# Nanobody variants against a P-II family nitrogen regulator

Target, a P-II family nitrogen regulator: MVKIEAIIRPERVNQVVQALEDIGCKGFHFVNVTGQGQQQGVEVFTGRGATTTSRSSLPKTLLVTVVKDDQKDSVVEAIIESARSGNIGDGKIFVSSVGEVIRVRTGDRNEDAL

Starting nanobody, numbered sequentially rather than by an antibody scheme: EVQLLESGGGEVQPGGSLRLSCAASGFTVSDYVMSWYRQAPGKQREWVSVIYRLGATSYAESVKGRFTISRDNAKNTLYLQMSSLRAEDTAVYYCAKADSWVLIKQIDYWGQGTLVTVKP

The predicted pose of the binder on its target:
């Protein structure tokens, strides 16, 4: 089992949700986050001519889903296809292993909990 | 001009196999999300399988483990390998090109279809 965490543009969330539902991925959740990119302008509080009001922080959405190993590639590509604009700031996807999944209501474990 | 031409349909006994082909012209198959759909007589067209640009695949539950979508980029051709065929697989099968940046079920272009008949 793998956890997929996608940091995506907030305006692409509805498209991403639909793309996941189209392939049968129905269990996911989102959190509003603030992202800081390596290529974003950073407001520096050094007092040395830092006049830009453009902070490097940008609103993003973190989408989280846990899927079976055989669904990983299709879920990742579904997110890529629906979230990308081709511009800097499209986000990143992190994939990690999940040792155990437990459904709170029933105590079902692992694939039975998905 | 975009064109999709399906072939390989025919009659087969239950448990048999067929390989459908979809020759594409006017675009490069590997640049797009490509799908197979089917429509049984009197029923709505239903999604069967998808192949994404980077090669990931997904299948409807009714065909998972029995059907395999693939492509041959040198021939610009999409394939559906069908095995363990059942009577309920009888349908006209359509190749479909999805919009390059949208949902797999938003289709730009359809082929004309190829009939698969699984005898009772």

All structures and binding effects described here were computed, not measured.

## Step 1: L54F/A56S/S100D

In the binder's CDR2, L54 and A56 lay against target E77 and made backbone hydrogen bonds to it, with A56 also contacting target D73 and S74. S100 in CDR3 only grazed target E81 and R84. The triple mutant was a far poorer predicted binder than the start. It could not be placed reliably, so the responsible mutation was unclear.

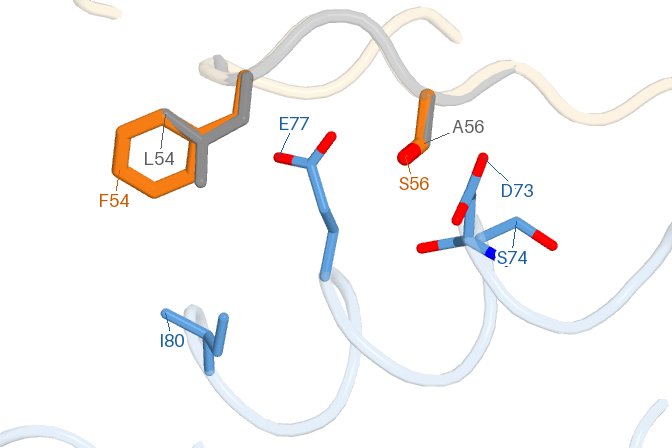
A56S and L54F overlaid on the earlier pose near target D73, S74 and E77, with old side chains gray, new ones orange and target residues blue. Only one of the repeated predictions is pictured each time, with dashes for its possible hydrogen bonds; the discussion ignores those that don't recur across predictions.

## Step 2: L103I

L103 in CDR3 rested on Q18 and A19 of a target helix. Predicted affinity was lower with isoleucine, and the start was retained. No dependable pose emerged, but branching closer to the backbone may have fitted the helix less well.

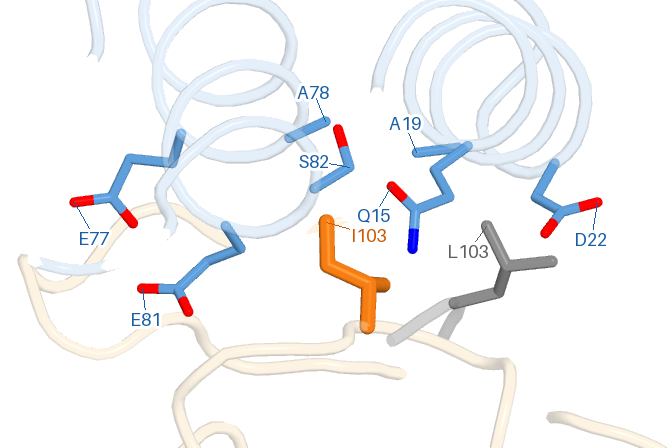
L103I among target residues including Q15, A19 and D22.

## Step 3: W101P

W101 in CDR3 made light contact with target Q15, E81 and S82. The calculation strongly disfavored proline and left the binding geometry uncertain. Proline removes the large ring and restricts the backbone, and either effect could have disturbed the loop.

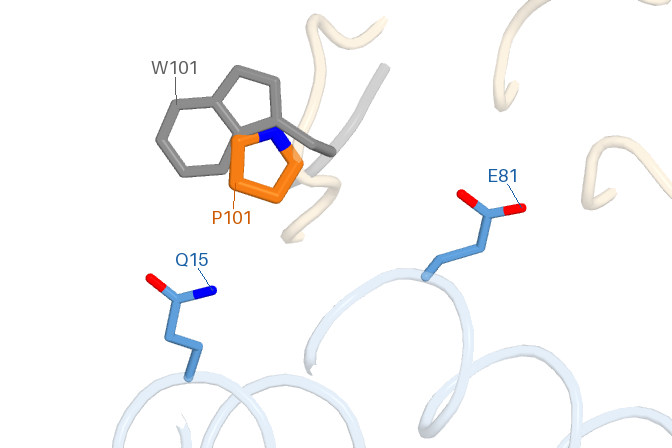
W101P beside target Q15 and E81.

## Step 4: V102N

V102, also in CDR3, just brushed target E81. The modelled interaction got weaker with asparagine, so the start remained the best design so far. The variant had no reliable placement, and the marginal original contact did not explain the loss.

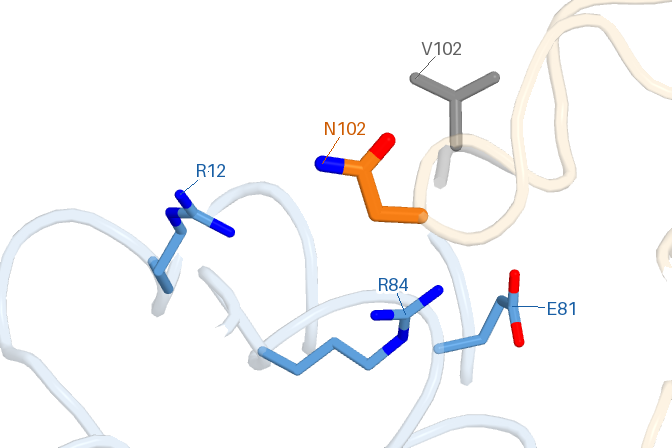
V102N overlaid on the earlier pose near target R12, E81 and R84.

## Step 5: I104R

I104 in CDR3 held a hydrophobic side chain against the target's acidic D22. Arginine gave higher predicted affinity and was carried forward. R104 still lay against D22 and added a salt bridge, although binder L103 lost its packing with target Q18. Pairing the carboxylate with a positive charge probably accounted for the gain.

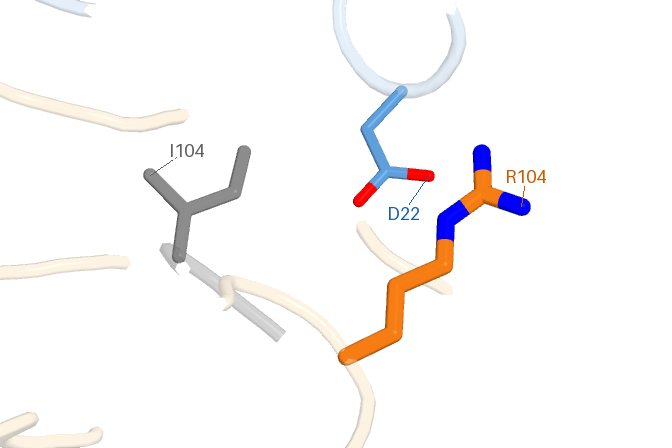
I104R beside target D22, with the old binder overlaid on the new pose.

## Step 6: R53A/A56V/S58T

In CDR2, R53 formed a salt bridge with target E81 while lying near the like charge of target R84. A56 sat against target D73, S74 and E77, and S58 against target I23. The combination was heavily disfavored by the calculation relative to the I104R design. Its contacts could not be assigned; losing the salt bridge and crowding position 56 were both plausible causes.

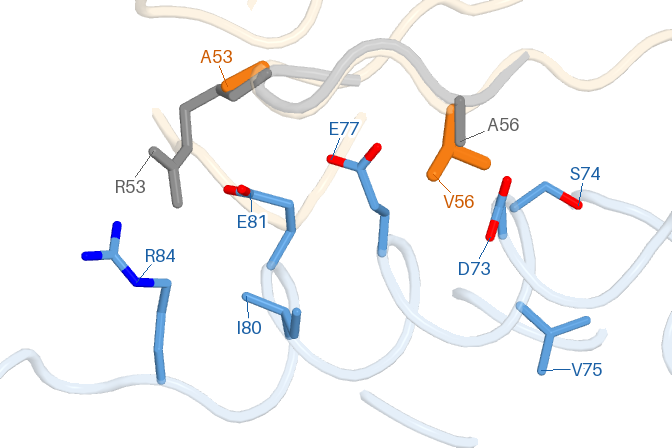
A56V and R53A overlaid on the earlier pose near target D73, S74, E77 and E81.

## Step 7: L54V/K105E

Binder L54 contacted target E77, while K105 in CDR3 by now only skimmed target Q18. Predicted affinity fell sharply, and the pair was dropped. With the pose unresolved, neither mutation could be singled out. Valine branches next to a hydrogen-bonding backbone, and glutamate may have been repelled by the acidic site.

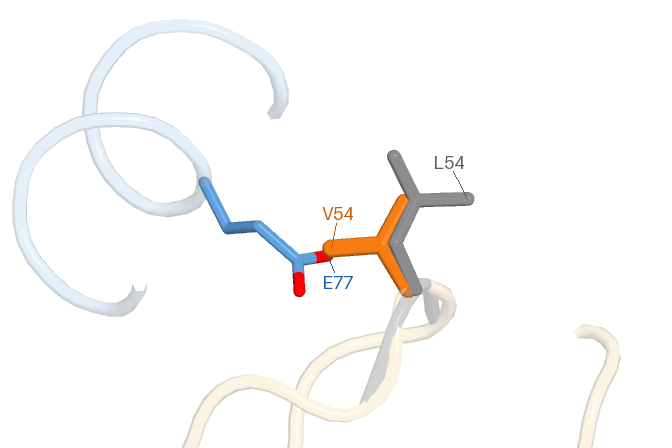
L54V overlaid on the earlier pose beside target E77.

## Step 8: L103F

In the best design so far, L103 made only glancing contact with target D22. Phenylalanine produced a much poorer predicted binder, with no trustworthy pose. The ring may have been hard to accommodate with CDR3 and its surroundings as they stood.

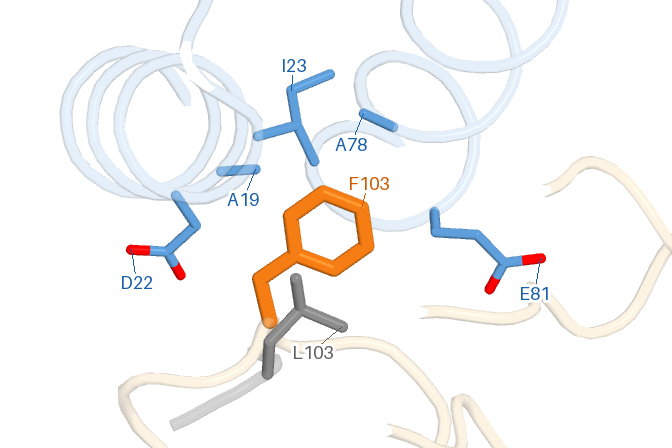
L103F among target A19, D22, I23, A78 and E81.

## Step 9: S58A

S58 in CDR2 placed a small polar side chain against target I23. Alanine was favored by the calculation and joined I104R in the best design so far. A58 kept the same contact, and a methyl group probably suited the hydrophobic isoleucine better than a hydroxyl did.

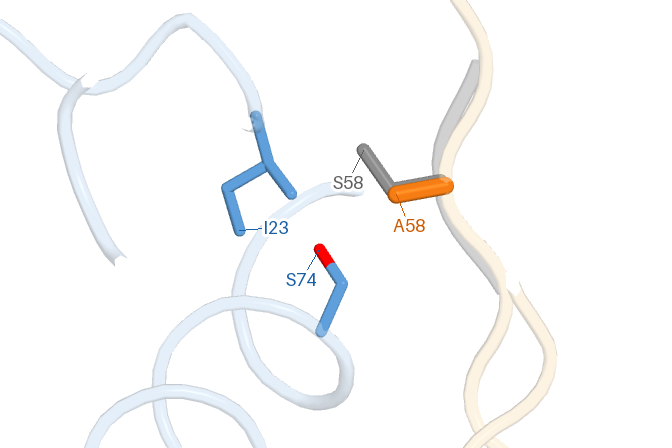
S58A beside target I23 and S74.

## Step 10: V33I/V102S/L103F

V33 in CDR1 leaned on target E81, whereas V102 and L103 in CDR3 had no consistent target contact at this point. The modelled interaction got stronger, and all three mutations were kept.

I33 stayed on E81, S102 made no lasting contact, and F103 settled against target D22 and I23. Binder Y52 also reached I23, and R104 gained packing with D22 and a hydrogen bond to its backbone. R53 lost its packing with E81 but kept the salt bridge. Since L103F alone had been disfavored, its effect probably depended on context, which now included A58 as well as I33 and S102. No single mutation could be credited.

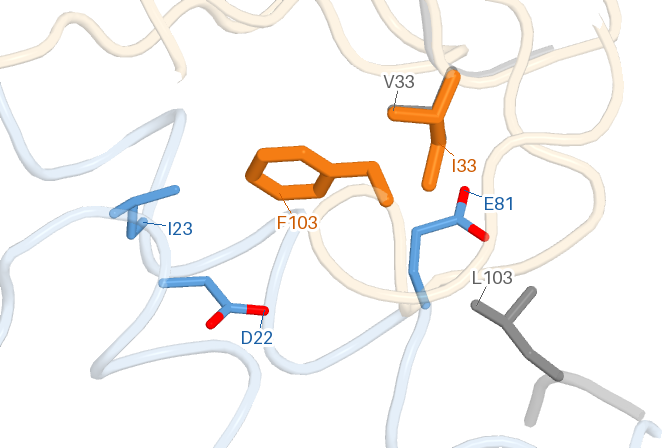
L103F and V33I near target D22, I23 and E81, with the old binder overlaid on the new pose.

## Step 11: Y52F/R53S/T57V

In CDR2, Y52 spanned target I23, E77, A78 and E81, R53 paired with E81, and T57 lightly met target S74. This variant had lower predicted affinity and was set aside. F52 kept the tyrosine's contacts except E81, S53 made a hydrogen bond in place of the salt bridge, and V57 remained peripheral. Binder W47 and W101 lost packing with target I23 and A19, respectively. A looser hold on E81 was a likely contributor.

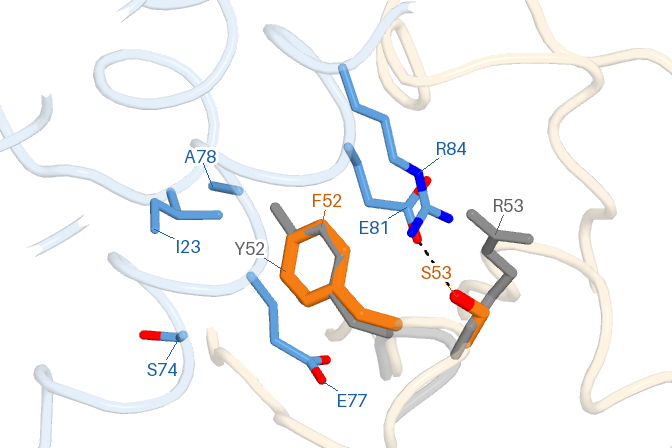
Y52F and R53S near target I23, E77, A78 and E81.

## Step 12: L54I

Binder L54 engaged target E77 through both packing and a backbone hydrogen bond. Its isomer isoleucine made the modelled interaction far weaker. No pose was well defined, but branching at the beta carbon may have distorted the stretch of CDR2 backbone that held E77.

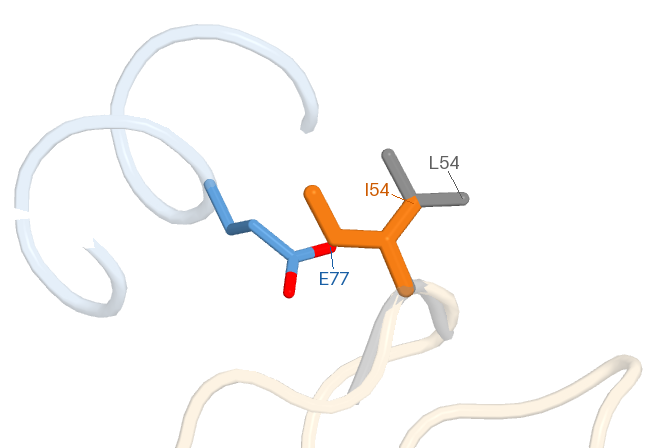
L54I overlaid on the earlier pose beside target E77.

## Step 13: L54F

The same leucine on target E77 was next replaced by phenylalanine. Predicted affinity was essentially unchanged, and L54 was retained. F54 preserved the packing and the hydrogen bond, suggesting that bulk was tolerated without beta branching. This also pointed toward A56S or S100D in step 1, although the background differed.

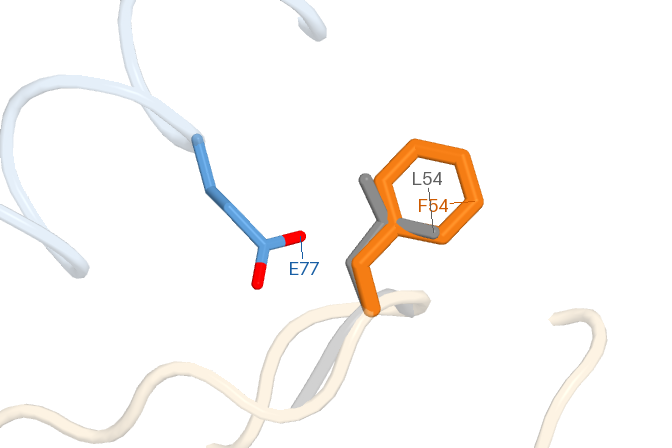
L54F beside target E77.

## Step 14: V50M/L54N/A56N

V50 in CDR2 scarcely reached target I23. L54 and A56 both held target E77, and A56 also met target D73 and S74. Together the mutations were strongly disfavored by the calculation, which yielded no credible placement. Asparagine may have been too large or polar at position 56, but its effect was not isolated.

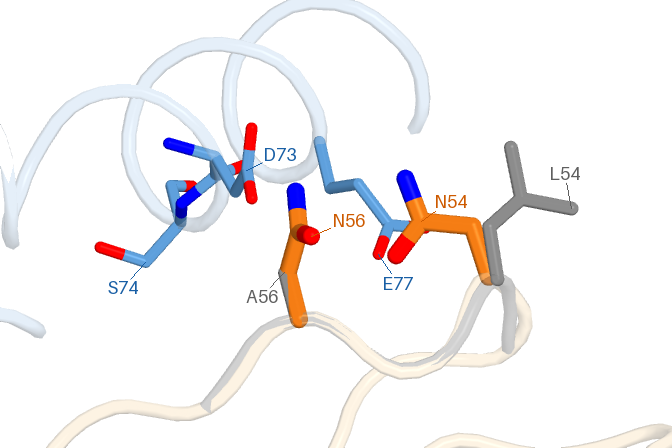
A56N and L54N overlaid on the earlier pose near target D73, S74 and E77.

## Step 15: Y52N

Binder Y52 bridged target I23 and the helix carrying E77, A78 and E81. The asparagine variant was a far poorer predicted binder. Its contacts were uncertain, but a short amide presumably could not cover the surface that the aromatic ring had.

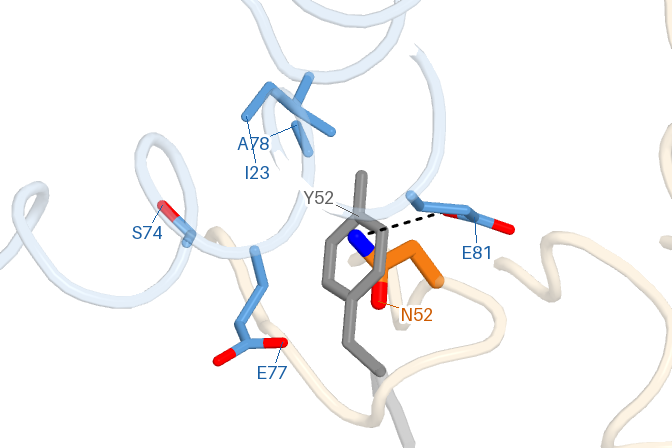
Y52N among target I23, S74, E77, A78 and E81.

## Step 16: R53Y

Binder R53 was salt-bridged to target E81, close to the positive target R84. With tyrosine, predicted affinity was much lower and the complex was poorly defined. The charge pair was probably worth more than any relief from repulsion by R84, though the ring may also have fitted badly.

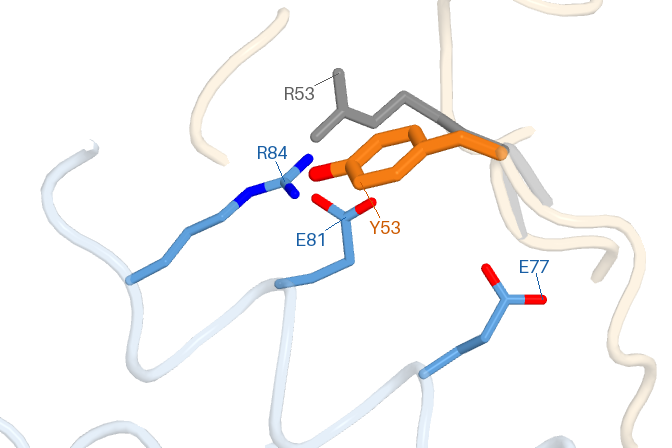
R53Y overlaid on the earlier pose near target E77, E81 and R84.

## Step 17: S100G/K105T

In CDR3, S100 had no persistent target contact, while K105 now hydrogen-bonded to target Q18. The double mutant was a better predicted binder and became the best design so far. Neither new residue touched the target consistently, and binder W47 lost its packing with target I23. However, R104 regained its salt bridge with target D22, which had lapsed since step 5. The benefit may have been indirect, through a loop shape that positioned the arginine better.

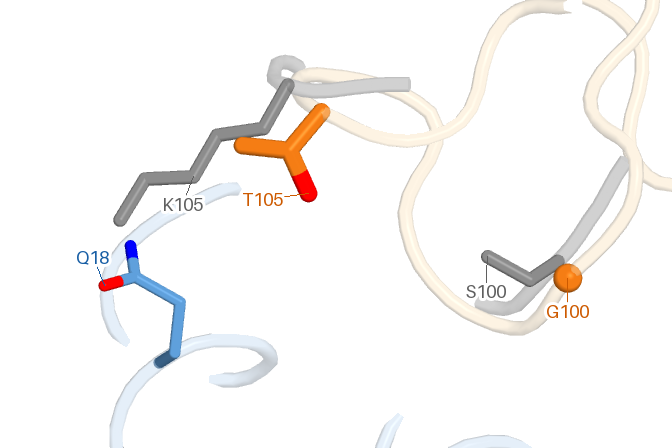
K105T and S100G with target Q18.

## Step 18: Y52L/R53N/A58D

Binder Y52 covered target I23, E77, A78 and E81, R53 paired with E81, and A58 touched I23. The modelled interaction got much weaker, and the mutations were discarded. No reliable structure separated their effects. Losing the ring, losing the salt bridge and placing a carboxylate beside I23 could each have contributed.

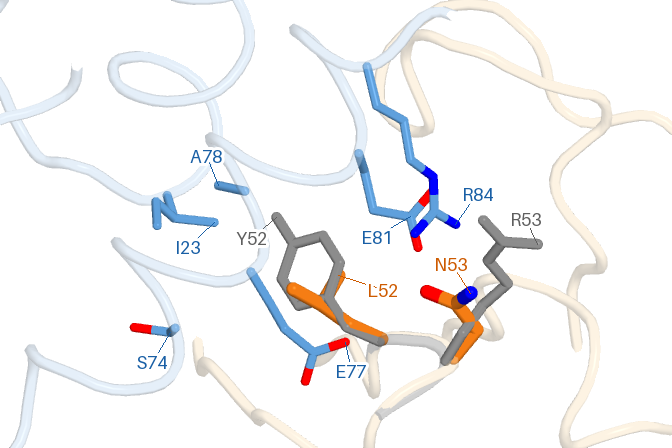
Y52L and R53N overlaid on the earlier pose near target I23, E77, A78 and E81.

## V33I/S58A/S100G/V102S/L103F/I104R/K105T

The best design overall combined steps 5, 9, 10 and 17. It was a far better predicted binder than the start, with a confidently modelled interface.

Its sequence: EVQLLESGGGEVQPGGSLRLSCAASGFTVSDYIMSWYRQAPGKQREWVSVIYRLGATAYAESVKGRFTISRDNAKNTLYLQMSSLRAEDTAVYYCAKADGWSFRTQIDYWGQGTLVTVKP

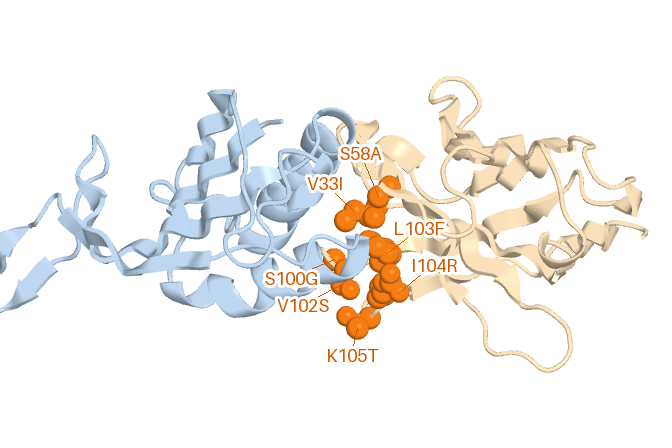
The whole final complex, with the target pale blue, the binder pale orange and side chains that differ from the start as orange spheres.

## What the predictions favor

On this largely helical, acidic site, the predictions favored binder arginines at 53 and 104, paired with target E81 and D22. Around target I23 they favored nonpolar contact, supplied by the Y52 ring, a small A58 and, in the final context only, F103. Binder W101 covered target Q15, Q18, A19, E81 and S82, and I33 also rested on E81.

The backbone of binder residues 54 to 56 held target E77. Leucine or phenylalanine suited position 54, and every variant that enlarged A56 was disfavored, though always alongside other mutations.

The calculations argued against beta-branched residues at 54, isoleucine at 103, proline at 101, asparagine at 102, and giving up the ring at 52 or the charge at 53. Variants with added acidic residues also fared poorly, although none tested that change alone.